# Designing a minibinder for Protein IscX

The target is Protein IscX from Pseudomonadota.

Target sequence: MQKNSEINWIDIYQIVDLLIQLHSNENPKTISFVKLRELIVNLPNFKGDKNRCNEKILESIQMTWIDEIS

Starting binder: PPETRAEARARHRATYERFRPLLRKIGDGPDGQTVVDLAATVIVGSRASPAQREAFFQAYDTVMGRIDRNPDFSPDEAAALKALLEAIKRELQ

The predicted pose of the binder on its target:
Amino acid sequence: MQKNSEINWIDIYQIVDLLIQLHSNENPKTISFVKLRELIVNLPNFKGDKNRCNEKILESIQMTWIDEIS
Amino acid sequence: PPETRAEARARHRATYERFRPLLRKIGDGPDGQTVVDLAATVIVGSRASPAQREAFFQAYDTVMGRIDRNPDFSPDEAAALKALLEAIKRELQ
């Protein structure tokens, strides 16, 4: 069993890969952090502490998402 | 010759995948989360804010000591992770 299939807040590239795959209709340049957090916590195998989320990690995920689709 | 944007992204991703399991071993708590979040930000090529930089510098010594005392790190793992954090600290200074 792949223990690395579990996803938490620091798994930036795994999160971004899933956001691209599952939420290609969202625009990462304009998405709100409220919506972005919602999408991430509902990803398959997301096991991160929902109270640990902070704006700095969300910003990193957002910017990485923008870069990956550029 | 200068690195292309695509080459930089590939390098950032390779670095991240190498270090992700090590970063997960640093553990929880404010100092651990601060260092791990900042390291993840820099590894993916994002710019650290002044506040992130200051928090990282304040937590740095605590986390370096934590790595040294944590038996879950092999000597090679501890050395690699500390080298990464030291390089990040140097880049941010």

All structures and binding effects described here are computed predictions, not experimental measurements.

## Helices 1 and 2 and the target's Ile10 to Tyr13 segment

Round 1 mutates binder Gln33 to Gly and Val44 to Ser. Gln33 lies against target Arg52, and Val44 against target Ile12 and Tyr13. The pair is expected to hurt, so the starting binder remains the parent sequence, the best so far. No reliable bound arrangement emerges, though losing valine's hydrophobic surface may contribute.

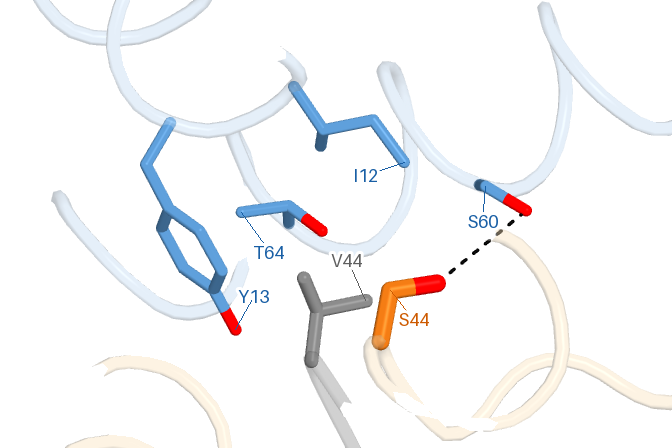
Binder Val44 (gray) to Ser (orange), with target Ile12, Tyr13, Ser60 and Thr64 in blue. In every panel, a dashed line is a polar contact in that particular model; the text counts only contacts that most of the models share.

Round 2 changes Tyr16 to Leu, Arg20 to Ala and Gln52 to Glu. Tyr16 hydrogen-bonds to the target backbone from Ile10 to Ile12 and touches Tyr13, Arg20 forms a salt bridge with target Asp11, and Gln52 touches target Lys56. Predicted affinity is far higher, and all three mutations are kept.

Leu16 nestles against target Ile12 and Tyr13, Ala20 only grazes the target, and Glu52 pairs with target Lys56 despite the nearby negative charge of target Glu59. Binder Leu23 and Ala40 now reach target Ile10, and Leu38 reaches target Lys56. Smaller side chains may let the helices settle closer, but no single mutation can be credited.

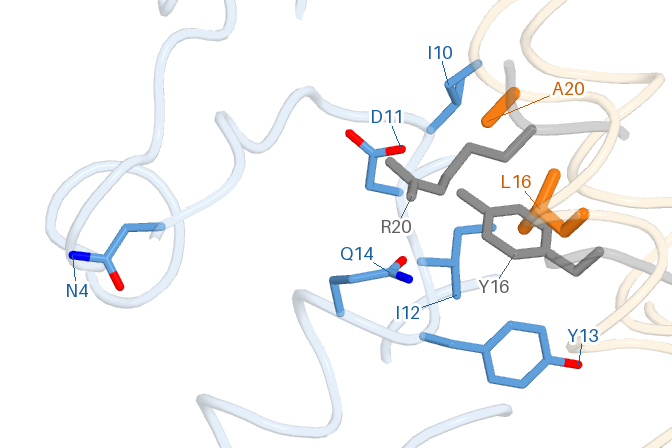
Tyr16 to Leu and Arg20 to Ala, beside target Ile10 through Gln14.

Round 3 takes Arg5 to Trp, Leu16 to Ser and Ala20 to Gly. Arg5 pairs with target Asp67, while the other two sit as just described. The modelled interface deteriorates. Trp5 finds no lasting partner, and Ser16 keeps target Tyr13 but loses Ile12. Reduced hydrophobic contact is a plausible cause, and glycine may also loosen the helix.

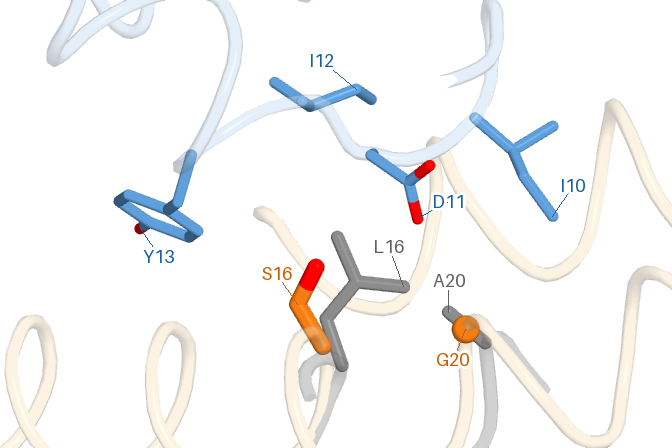
Leu16 to Ser and Ala20 to Gly, beside target Ile10 through Tyr13.

Round 4 mutates Thr41 to Ala in helix 2, where threonine touches target Lys56 and hydrogen-bonds to target Ser60. This is predicted to boost binding and joins the parent sequence. Ala41 still meets Lys56, while binder Ser46 takes over the bond to Ser60. The smaller residue probably fits more easily, and alanine suits a helix.

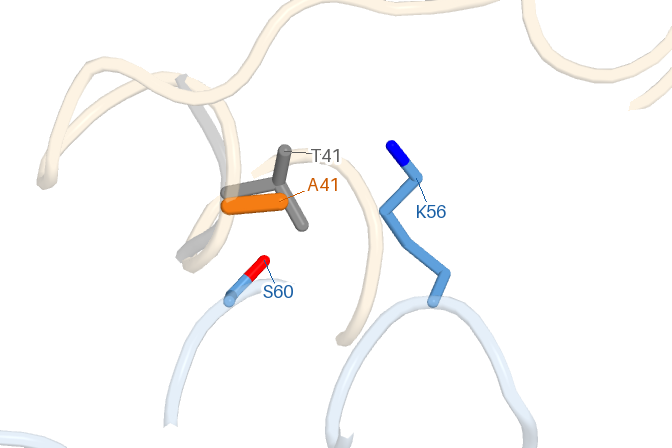
Thr41 to Ala, with target Lys56 and Ser60.

Round 5 combines Arg24 to His with Val36 to Tyr. Both original residues touch target Ile10, and Arg24 also meets target Asn8 and pairs with Asp11. Predicted affinity is much lower. Both replacements still reach Ile10, but the salt bridge disappears. That loss need not be the cause, since tyrosine may be too bulky here.

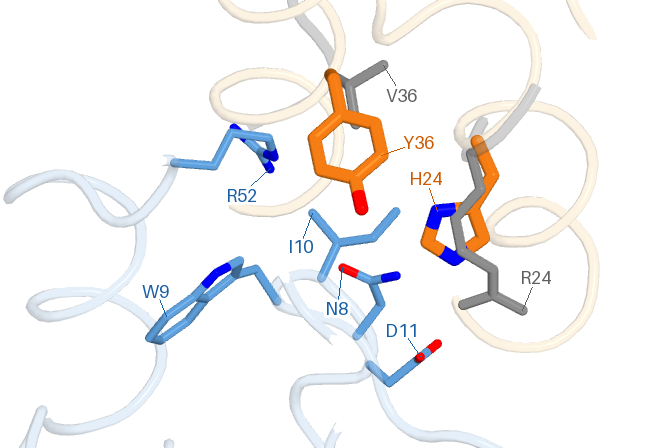
Arg24 to His and Val36 to Tyr, near target Asn8, Ile10 and Asp11.

Round 6 changes Leu23 to Arg, at a helix 1 position resting on target Ile10. The mutation is expected to hurt badly. Arg23 retains that contact and pairs with target Asp11, but the binder docks differently. A nonpolar side chain here apparently helps hold the original arrangement.

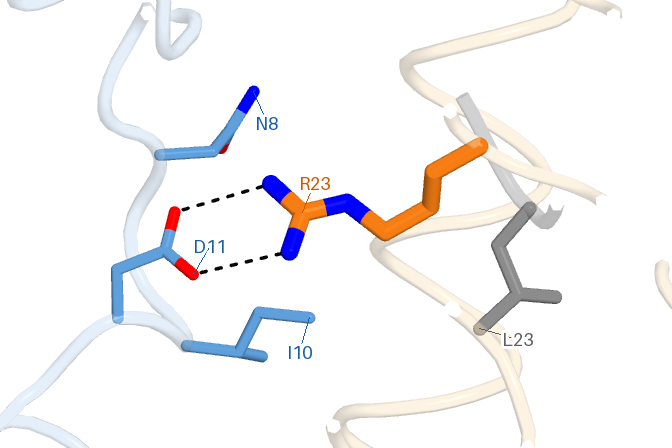
Leu23 to Arg near target Asn8, Ile10 and Asp11, with the old binder overlaid on the new pose.

Round 7 mutates Ala20 to Arg, Arg24 to His and Glu52 to Tyr. Ala20 touches target Ile10, while Arg24 and Glu52 form salt bridges with target Asp11 and Lys56, respectively. The modelled interface deteriorates sharply. Arg20 pairs with Asp11, His24 hydrogen-bonds to it, and Tyr52 trades its predecessor's salt bridge for a hydrogen bond to target Glu59. Crowding at position 20 or the lost charge at 52 may outweigh these additions.

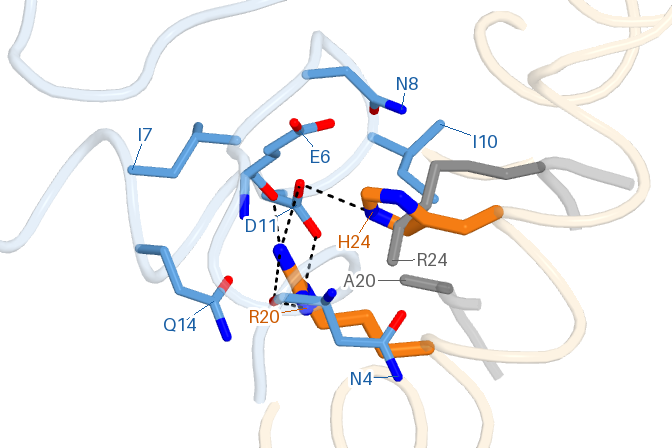
Arg24 to His and Ala20 to Arg, near target Glu6, Ile10 and Asp11.

## Contacts from target Arg52 to Glu68

Round 8 changes Arg5 to Ala in helix 1, where arginine pairs with target Asp67. Predicted affinity is about the same, and the parent sequence stands. Ala5 makes no stable contact, and binder Arg9 loses its bridge to target Glu68, suggesting that these charge pairs contribute little.

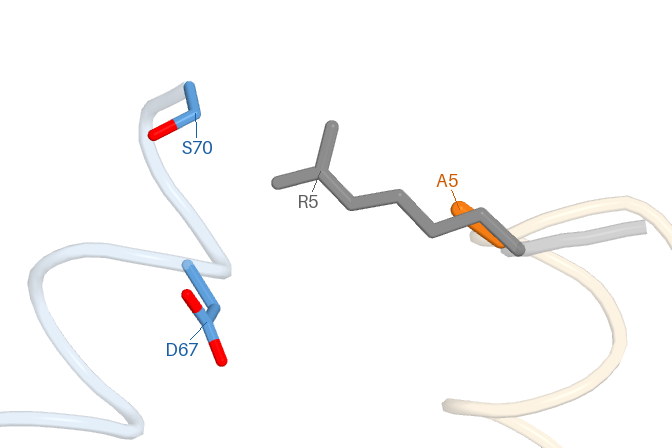
Arg5 to Ala, with target Asp67 and Ser70.

Round 9 mutates Ser46 to Tyr, replacing a loop residue that hydrogen-bonds to target Ser60. The change is predicted to diminish binding. Tyr46 lies against target Lys56 and bonds to target Glu59, but binder Arg47 loses its backbone hydrogen bond to Lys56. The large ring may displace the loop.

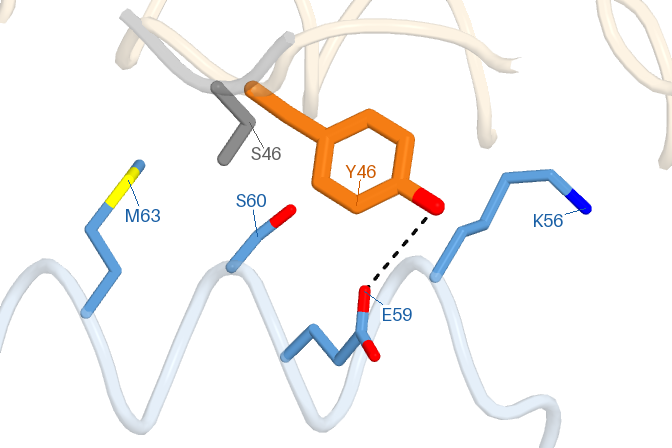
Ser46 to Tyr, with target Lys56, Glu59 and Ser60.

Round 10 takes His12 to Arg, Leu16 to His and Val44 to Thr. Binder His12 brushes target Tyr13, while the other two cover target Ile12 and Tyr13. Together the mutations are expected to hurt. Arg12 stays marginal, His16 bonds to the target backbone at Ile10 and Ile12, and Thr44 keeps valine's partners. Binder Glu17 also loses its bond to target Gln14. Polar groups probably suit this hydrophobic patch poorly.

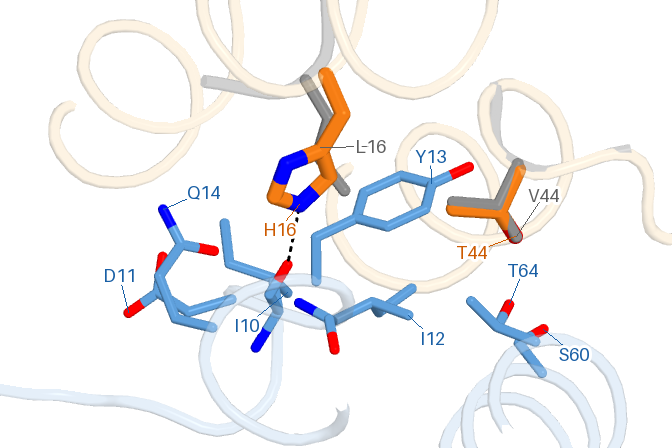
Leu16 to His and Val44 to Thr, around target Ile10, Ile12 and Tyr13.

Round 11 changes Arg5 to His, Pro21 to Phe and Val44 to Ile. Their respective target partners are Asp67, Met1 and the Ile12 and Tyr13 patch. The modelled interface is about as good as before, and the mutations are set aside. His5 hydrogen-bonds to Asp67, Phe21 touches target Lys3, and Ile44 adds target Ser60. Position 44 seems to tolerate a slightly larger aliphatic residue.

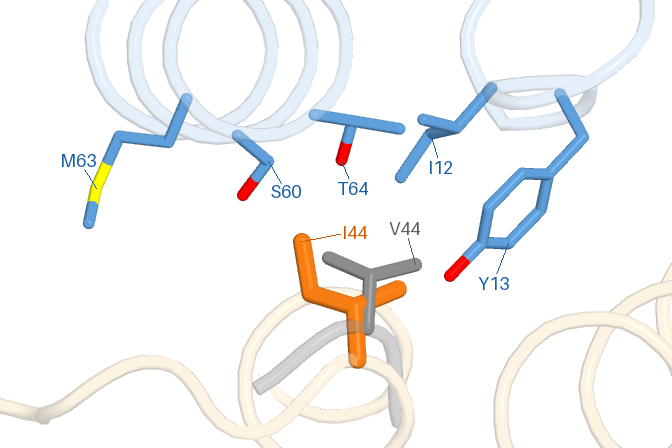
Val44 to Ile, with target Ile12, Tyr13 and Ser60.

Round 12 pairs Val44 to Trp with Arg47 to Asp. Val44 occupies the same patch, and the Arg47 backbone bonds to target Lys56. Predicted affinity is far lower. Asp47 preserves that bond, but Trp44 leaves target Ile12, touching Tyr13 and Met63 and bonding to Thr64. Binder Ser46 loses target Ser60. Tryptophan may be too large, although the charge reversal could also matter.

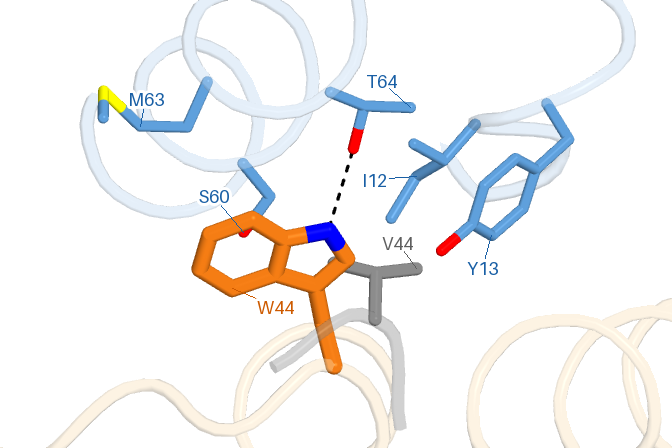
Val44 to Trp, with target Ile12, Tyr13, Met63 and Thr64.

Round 13 mutates Gln33 to Asp and Val44 to Phe. Gln33 bonds to the backbone of target Arg52, and Val44 rests on target Ile12 and Tyr13. The combination is predicted to diminish binding greatly. No dependable complex is modelled, so contacts cannot explain the result, though an oversized ring at 44 is again plausible.

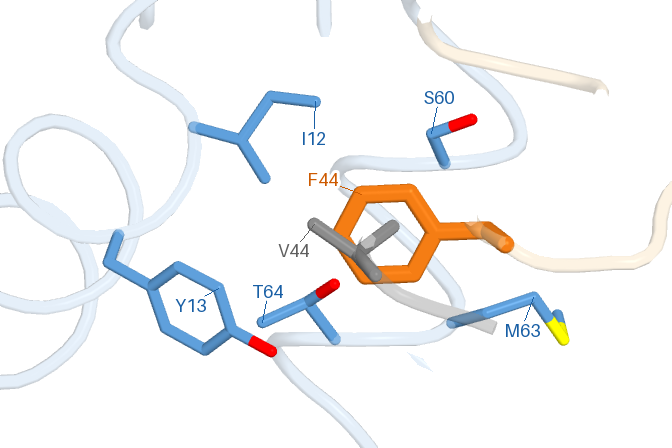
Val44 to Phe, with target Ile12, Tyr13 and Met63.

Round 14 changes Leu38 to Glu, where helix 2 leans on target Lys56. Predicted affinity is essentially unchanged, and leucine stays. Glu38 forms a salt bridge with Lys56, but binder Ala41 loses that lysine and Ser46 loses target Ser60. The gains and losses may cancel.

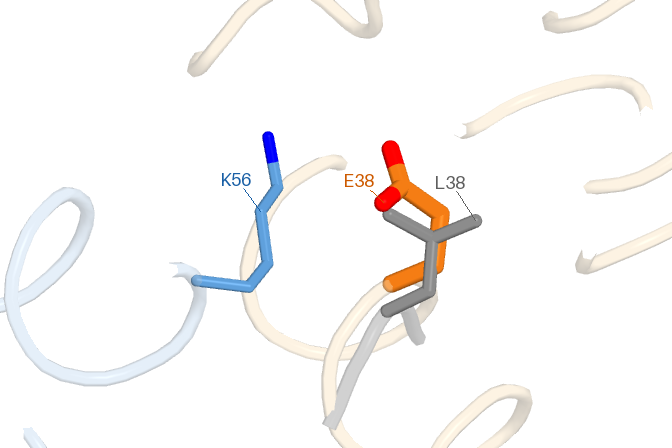
Leu38 to Glu, with target Lys56.

Round 15 mutates Asp37 to Glu. The aspartate hydrogen-bonds to target Asn54 and touches target Ile57. The change is expected neither to help nor to hurt, and is not kept. Glu37 retains both partners and pairs with target Arg52, while binder Ala20 and Val36 lose target Ile10, perhaps offsetting the gain.

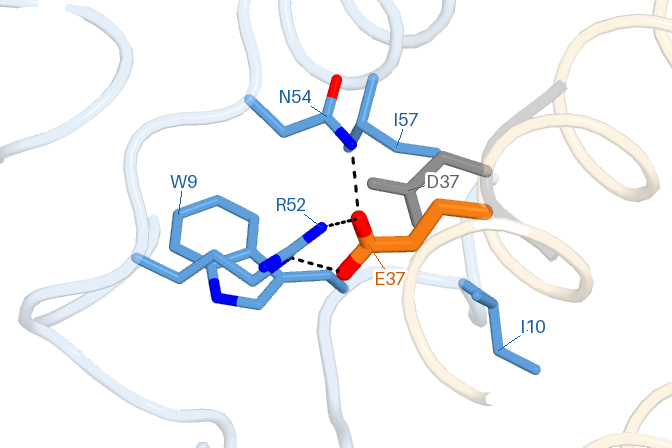
Asp37 to Glu, with target Arg52, Asn54 and Ile57.

Round 16 combines Leu38 to Ile with Ser46 to Gly. Leu38 touches target Lys56, and Ser46 bonds to target Ser60. The modelled interface improves, and both mutations enter the parent sequence. Ile38 has no persistent contact and Gly46 only skims target Met63, but binder Asp37 now meets Lys56 and Val44 reaches Met63. The benefit may therefore come from letting neighbours settle, though the two mutations' shares are unknown.

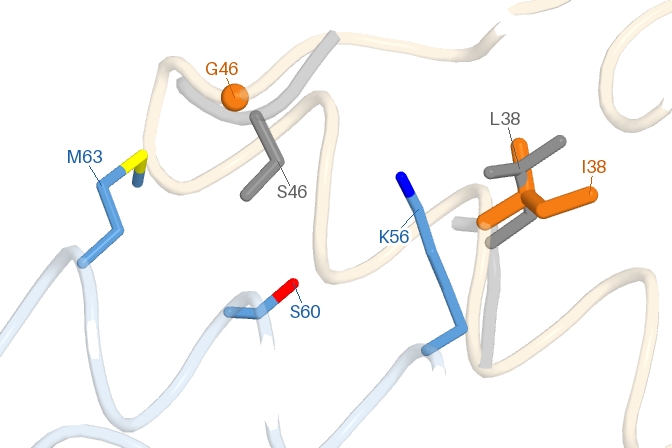
Ser46 to Gly and Leu38 to Ile, with target Lys56, Ser60 and Met63.

## The residues surrounding target Ile10

Round 17 changes Arg24 to Val. The arginine touches target Asn8 and Ile10 and pairs with target Asp11. Predicted affinity holds roughly level, so the parent sequence keeps arginine. Val24 touches only Ile10, suggesting that the salt bridge is dispensable.

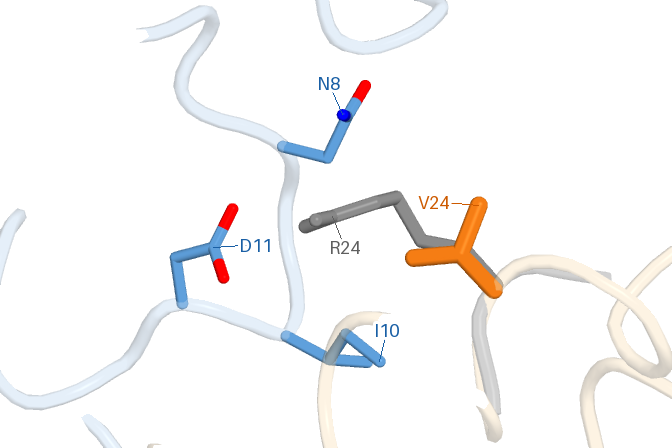
Arg24 to Val, with target Asn8, Ile10 and Asp11.

Round 18 mutates Val36 to Met, where helix 2 meets target Ile10. This is expected to hurt. Met36 still touches Ile10, binder Ala40 and Ala41 regain target contacts, and Asp37 loses target Lys56. These shifts offer no clear explanation, but as with tyrosine, a larger side chain may fit less well.

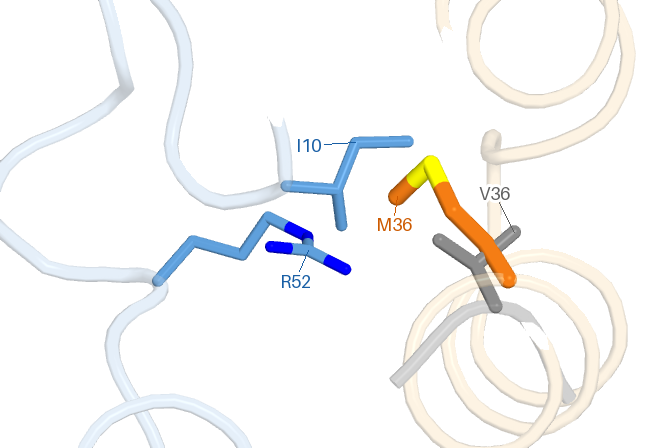
Val36 to Met, with target Ile10 and Arg52.

## The interface as a whole

The best design comes from round 16 and carries Tyr16 to Leu, Arg20 to Ala, Leu38 to Ile, Thr41 to Ala, Ser46 to Gly and Gln52 to Glu. Its interface is confidently modelled, and its predicted affinity is far higher than the starting binder's.

Final binder: PPETRAEARARHRATLERFAPLLRKIGDGPDGQTVVDIAAAVIVGGRASPAEREAFFQAYDTVMGRIDRNPDFSPDEAAALKALLEAIKRELQ

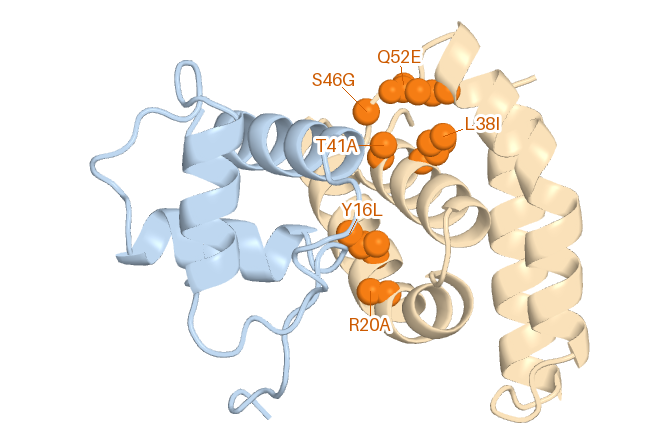
The final complex, with the target pale blue, the binder pale orange and side chains that differ from the start as orange spheres.

The predictions favor aliphatic side chains over the target's hydrophobic residues: binder Leu23 and Val36 on target Ile10, and Leu16 and Val44 (or possibly Ile) on target Ile12 and Tyr13. They also favor small residues at binder positions 20, 41 and 46, although only the benefit of Ala41 is isolated.

Around this core, binder Glu52 and the Arg47 backbone engage target Lys56, and Gln33 and Asp37 engage target Arg52. Binder Arg13 and Glu17 meet target Asp17 and Gln14, respectively, but their importance is untested. The predictions argue against aromatic or polar residues at 16 and 44, extra bulk at 36 and 46, and arginine at 23. An added salt bridge or hydrogen bond is not expected to help if it disturbs the hydrophobic fit.